Researcher: The target is an N-acetyltransferase from Actinomycetes: MTSQGTEESGTSDVSVTNDEAGQQYTASLDGESVGTAAYERSGDSIVFTHTVVEPAAEGRGVGSALVRHALDEAREQQLTVVPKCQFVAAYIERHPEYQDLTN

The starting nanobody, numbered sequentially along its chain, is: QVQLVESGGGLVQAGGSLRLSCGASGTFTIVLTFGWYRQASGKQRELVASIDYLGLPDYADSVKGRFTISRDNAKNTVYLQMNSLKPEDTAVYYCKALVLGIDGEFEYWGQGTQVTVSS

Predicted structure:
Amino acid sequence: MTSQGTEESGTSDVSVTNDEAGQQYTASLDGESVGTAAYERSGDSIVFTHTVVEPAAEGRGVGSALVRHALDEAREQQLTVVPKCQFVAAYIERHPEYQDLTN
Amino acid sequence: QVQLVESGGGLVQAGGSLRLSCGASGTFTIVLTFGWYRQASGKQRELVASIDYLGLPDYADSVKGRFTISRDNAKNTVYLQMNSLKPEDTAVYYCKALVLGIDGEFEYWGQGTQVTVSS
């Protein structure tokens, strides 16, 4: 599954919302929660701690959708990203457009 | 797809020792965390020990000093050395792995291995 970062008719059905009360982004497929990206706010920083995806949803682009959405919002809010989560760190390494967020 | 295969369970006398192993295979970048859980008949599954990819362990109070968790990252294998076994340690022991995949982090479970400690 390829994450696109924008709305597309076709292969990406992953919906992401920010559950601010729970301090996590939540991904849904067909109305079912299939993954989360947990965070902690620290001043002007957002620390991503966990990205957990249901194994049954593997290969559907869930982790990428979570991280892309969260990083786009962090940029809009001018937050510095601290990727304690290994998946988020690896995502940023592979997607240079987000690397400036970690400085 | 990741598979976890436990081994090393069995019947042992109280005061004895067993070593459990769990190997992870399949498609993943790394196993971030291994854990051992156990479930005694009629009880809820409980954490026994966990170990992160840096080798830092965490133990349930009931097993501290008697059990040692370790891992071999080259073999993607976790071990649980169980010493000074007591009848209350009797349970099915399950391996859990949190793996880093291409599309997220995923939790997988083994099918379990029986440990029986007789008095």

Modeller: All structures and binding outcomes here are computed predictions, not measurements.

Researcher: I'm thinking about L54N in the binder's CDR2 with I102G in CDR3. Worth it?

Modeller: The starting design has no reliable pose, so neither residue has known contacts. Not for binding: little change is expected. The variant can't be placed reliably either, and the start remains the working design.

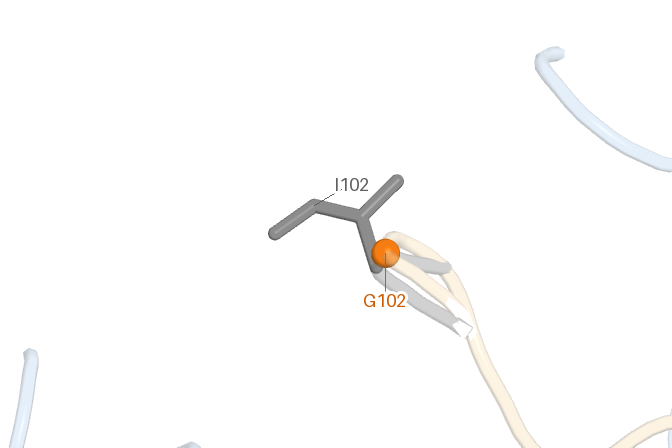
I102G, with the old side chain gray and the new residue orange; target residues, blue in these close-ups, are too distant to appear. Only one of the repeated predictions is pictured each time, with dashes for its possible hydrogen bonds; the text follows the consensus of the predictions, so the two can differ.

Researcher: What's the verdict on P57T in CDR2 with L98F in CDR3?

Modeller: Favourable: predicted binding improves, and both are carried forward. A pose now emerges, with F98 against target V52 and T57 making no lasting contact. The aromatic ring may help seat the loop on that target strand, but neither substitution is tried alone.

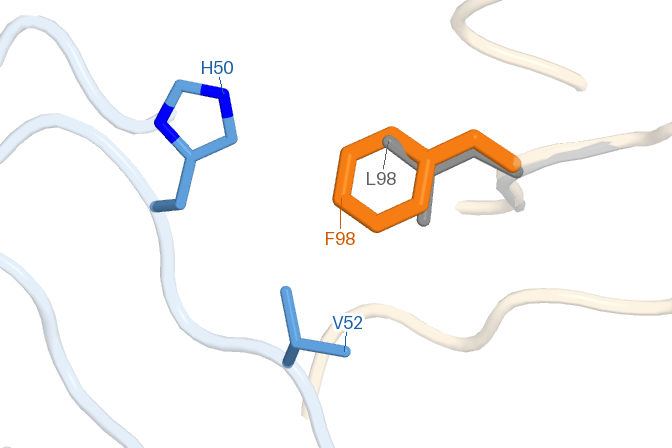
L98F with target H50 and V52.

Researcher: Is E105Q in CDR3 harmful or helpful?

Modeller: E105 pairs its backbone with target T51 and V53, hydrogen-bonds to the backbone of T51, Q86 and F87, and rests against T51 and F87. The substitution is predicted to help, and it stays. Q105 keeps the V53 pairing, bonds to the T51 and F87 backbone, and still lies against F87. No new contact explains the gain; perhaps a neutral amide is easier to bury here than a charge.

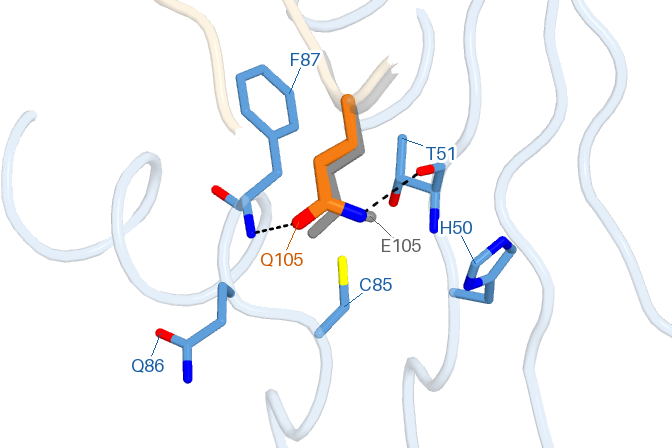
E105Q with target H50, T51, C85, Q86 and F87.

Researcher: What would you expect from I102R in CDR3?

Modeller: I102 only grazes target F87 and R94. Expect stronger binding, probably, so it joins the working design. R102 itself just brushes F87. Elsewhere, binder D103 gains a bond to the target G63 backbone, and binder Q105 trades its F87 hydrogen bond for backbone pairing with T51. The benefit may come from how the loop settles.

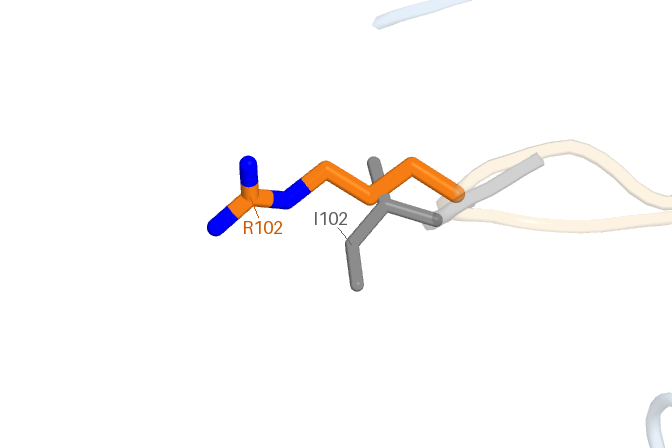
I102R, with no target residue near enough to draw.

Researcher: Does E107H, further along CDR3, improve binding?

Modeller: E107 lightly touches target P55. Yes, binding is predicted to improve, and H107 is kept. It skims target V52 and P55, while binder Q105 now also rests on T51. Shedding a negative charge near an acidic stretch of the target may contribute.

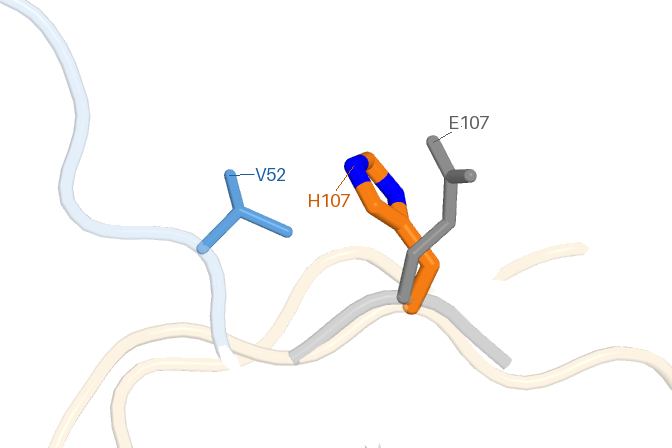
E107H with target V52.

Researcher: Should D103T in CDR3 be considered a downgrade from the working design?

Modeller: D103 hydrogen-bonds to the backbone of target G61, V62, G63 and S64 and to the S64 side chain, nestling against both glycines. Yes, a large predicted downgrade. T103 makes only glancing contacts, including V53, E58 and G63. Target V62 begins a helix, where exposed backbone NH groups probably cradle a carboxylate far better than threonine's hydroxyl.

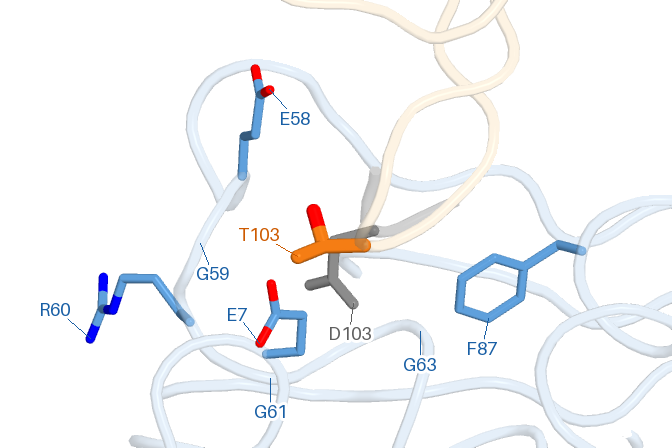
D103T with target residues including E58, G59, R60, G61 and G63.

Researcher: How about L100I in CDR3? Worth it?

Modeller: L100 sits against target Q86 and F87. Probably not; binding is predicted to fall sharply. I100 keeps Q86 but loses F87, although binder D103 gains packing against target S64. Branching closer to the backbone probably gives the wrong shape to reach the F87 ring.

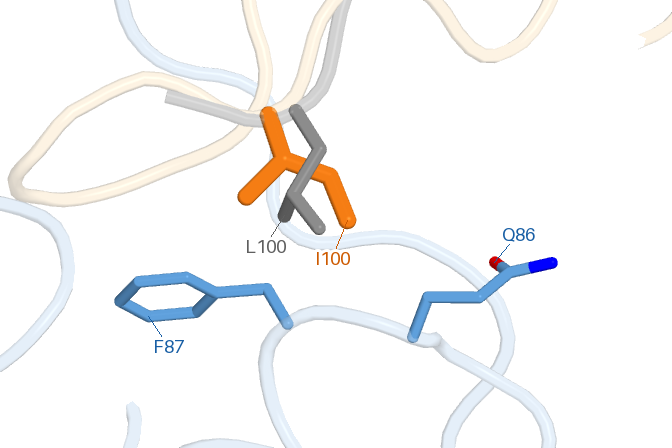
L100I with target Q86 and F87.

Researcher: What's the verdict on D103Q with F106R, both in CDR3?

Modeller: D103 holds the start of the target helix, and F106 lies across target V53, E54, P55 and E58. Unfavourable, with much weaker predicted binding. No dependable pose remains. Losing either the carboxylate or the aromatic ring could be responsible, and this pair can't separate them.

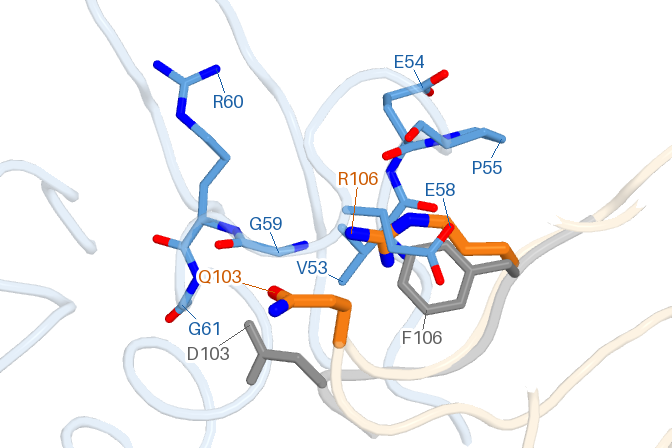
D103Q and F106R laid onto the earlier design's pose, with target V53 to P55 and E58 to G61.

Researcher: Is D58N in the binder's CDR2 harmful or helpful?

Modeller: D58 has no consistent contact with the target. Neither; it is modelled as roughly neutral and isn't kept. N58 makes no lasting contact either, which probably explains the indifference.

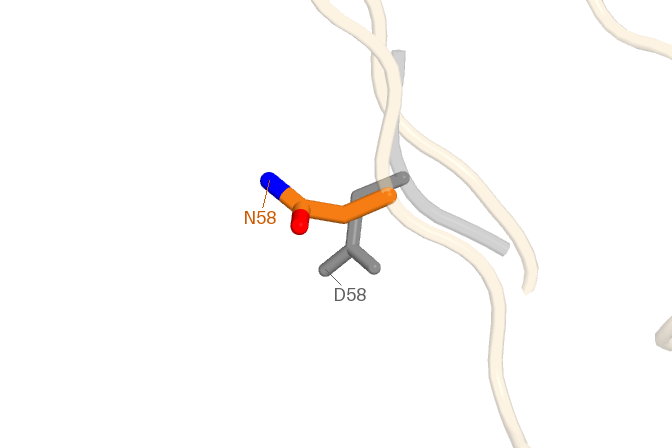
D58N, with no target residue close enough to show.

Researcher: What would you expect from T33E in CDR1?

Modeller: Binder T33 also lacks a regular partner on the target. Expect roughly unchanged binding, so T33 stays. The glutamate finds no partner, and its charge presumably lies clear of the interface.

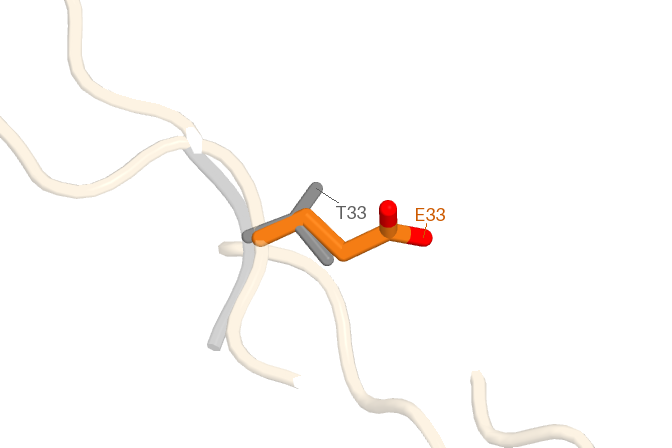
T33E, with no target residue within drawing range.

Researcher: Does going back with Q105E improve binding?

Modeller: Q105 now pairs with the backbone of target T51 and V53, rests on T51 and F87, and hydrogen-bonds to Q86. No, predicted binding gets worse. E105 keeps the pairing and bonds to the Q86 and F87 backbone, but loses the T51 packing and the bond to Q86's side chain. Both directions of this swap suggest that the site prefers a neutral amide.

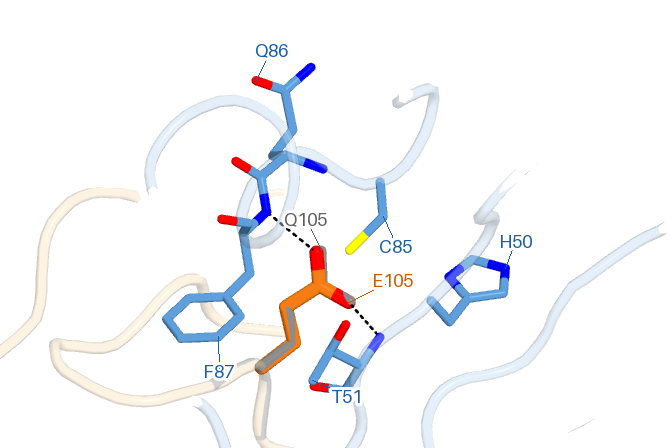
Q105E with target H50, T51, C85, Q86 and F87.

Researcher: Is the variant combining L100E and D103E a downgrade?

Modeller: L100 covers target Q86 and F87, while D103 grips G61 through S64. Yes, a severe one in the predictions. E100 hardly reaches its partners, and E103 shifts to target G59. Binder L32 also loses its packing against Q86, and Q105 against F87. Keeping the charge at 103 may not suffice if the side chain is longer, though the two effects aren't isolated.

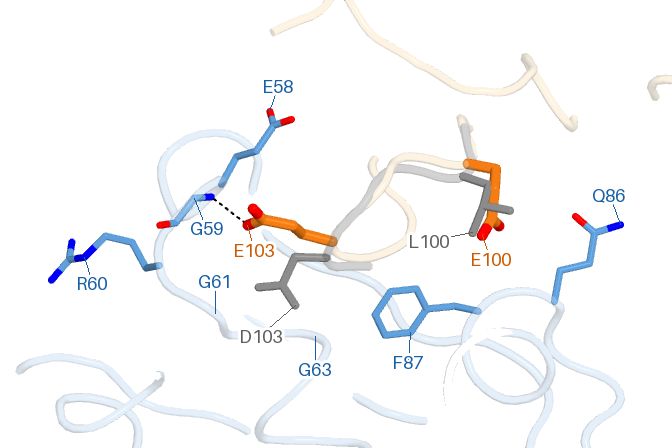
L100E and D103E with target E58 to G61, G63, Q86 and F87.

Researcher: I'm thinking about R102M. Worth it?

Modeller: R102 just brushes target F87 and R94. Not for binding; no real change is expected, and arginine stays. M102 grazes only F87. Since methionine does about as well, the earlier gain over isoleucine probably doesn't depend on positive charge.

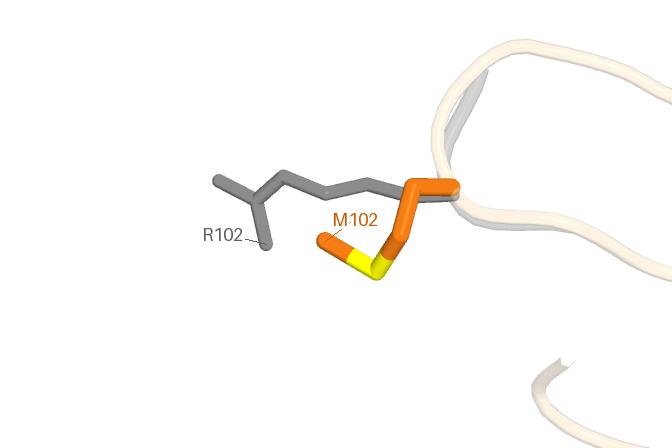
R102M, with no target residue close enough to appear.

Researcher: What's the verdict on D103V?

Modeller: It replaces the aspartate bonded to target G61 through S64. Strongly unfavourable for predicted binding. The complex has no trustworthy pose, plausibly because valine's side chain can't accept hydrogen bonds from that backbone.

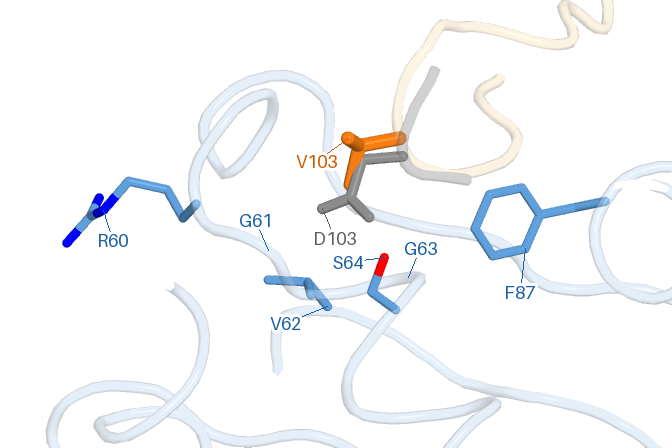
D103V laid onto the earlier design's pose, with target R60 to S64 and F87.

Researcher: Is Q105L harmful or helpful?

Modeller: Q105 bridges the target's T51 strand and the helix carrying Q86 and F87. Very harmful, by prediction. The binder can no longer be placed with confidence. Leucine offers similar bulk without polar groups, so side-chain hydrogen bonding probably matters here.

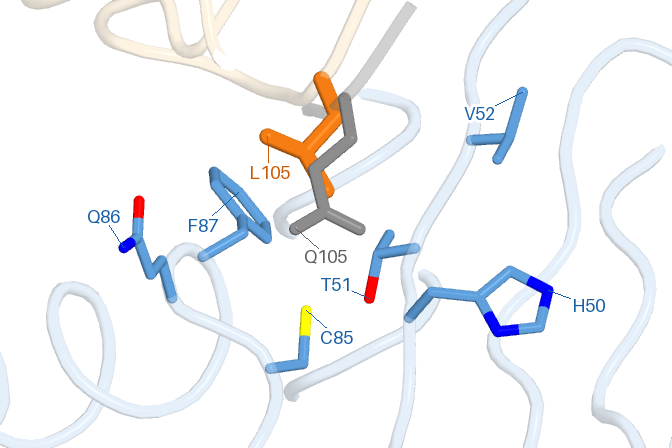
Q105L with target H50 to V52 and C85 to F87.

Researcher: What would you expect from T27S in CDR1 together with Q105H?

Modeller: Binder T27 lightly touches target E58, and Q105 makes that same bridge. Expect much weaker binding, likely. There is no reliable pose to inspect. Histidine may fail to match glutamine's reach and bonding geometry, but a contribution from T27S can't be excluded.

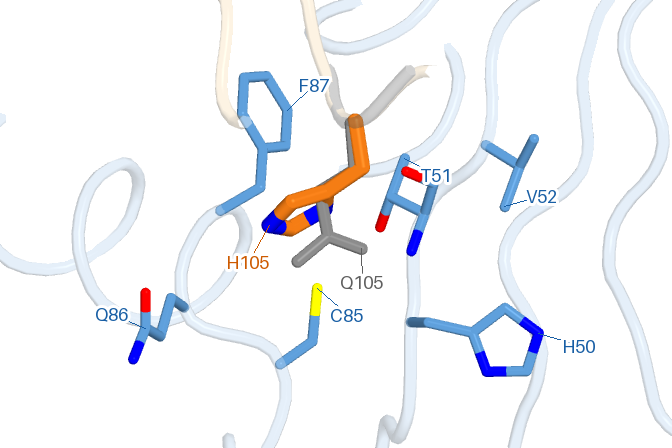
Q105H with target H50 to V52 and C85 to F87.

Researcher: Does D103M improve binding?

Modeller: The aspartate sits snugly against target G61 and G63, bonded to the surrounding backbone. No, computed binding is far worse. No convincing pose forms. Methionine is flexible and unbranched, so the problem it shares with threonine and valine is probably the missing carboxylate.

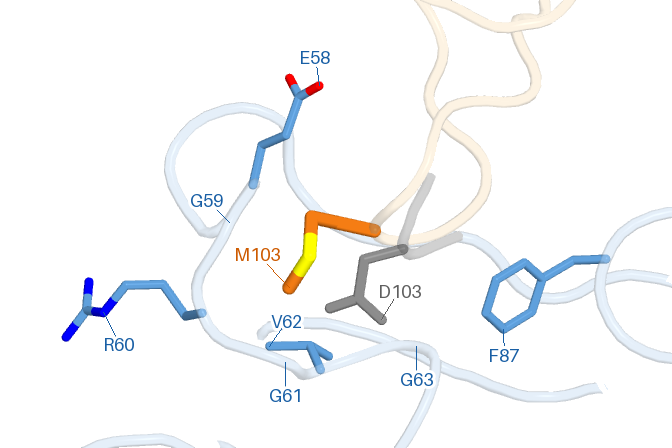
D103M laid onto the earlier design's pose, with target E58 to G63 and F87.

Researcher: Should G104M in CDR3 count as a downgrade?

Modeller: G104 makes faint contact with target T51, V53, G63 and F87. Yes, a large predicted downgrade. The pose becomes uncertain. There may be no room for a side chain, or the loop may need glycine's backbone freedom to position D103 and Q105.

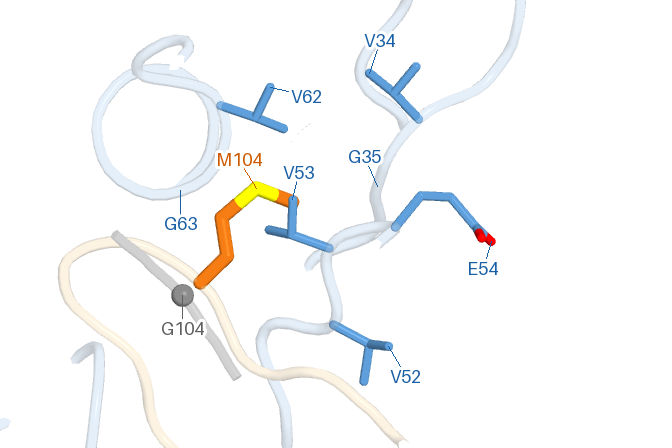
G104M laid onto the earlier design's pose, with target residues including V52, V53, V62 and G63.

Researcher: Which design comes out best overall?

Modeller: The one carrying P57T, L98F, I102R, E105Q and E107H: QVQLVESGGGLVQAGGSLRLSCGASGTFTIVLTFGWYRQASGKQRELVASIDYLGLTDYADSVKGRFTISRDNAKNTVYLQMNSLKPEDTAVYYCKAFVLGRDGQFHYWGQGTQVTVSS

It is predicted to bind far better than the start, with moderate confidence in its interface.

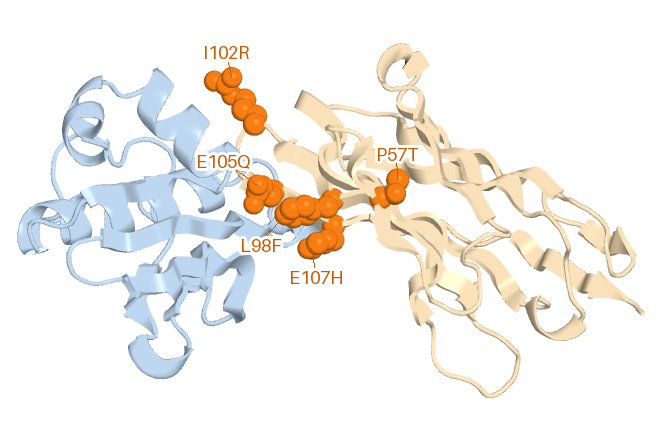
The final complex, with the target pale blue, the binder pale orange and side chains that differ from the start as orange spheres.

Researcher: What does this target want from a binder?

Modeller: The predictions favour an interface carried by CDR3. At its centre are a short carboxylate at 103 for the target's G61 to S64 backbone, glycine at 104, and a neutral glutamine at 105 linking the T51 strand to Q86 and F87. Leucine at 100 covers those same two helix residues.

Aromatics flank this core: binder F98 on target H50 and V52, and F106 on V53 to P55 and E58, though neither is varied alone. Binder Q1 and Y108 also meet target P55, and L32 and Y53 meet Q86, but their importance is untested. Arginine or methionine is favoured over isoleucine at 102, and histidine over glutamate at 107, while binder positions 33 and 58 tolerate the substitutions tried.

The predictions argue against replacing D103, adding bulk at 104, putting an acidic or purely hydrophobic side chain at 105, or treating isoleucine as interchangeable with leucine at 100.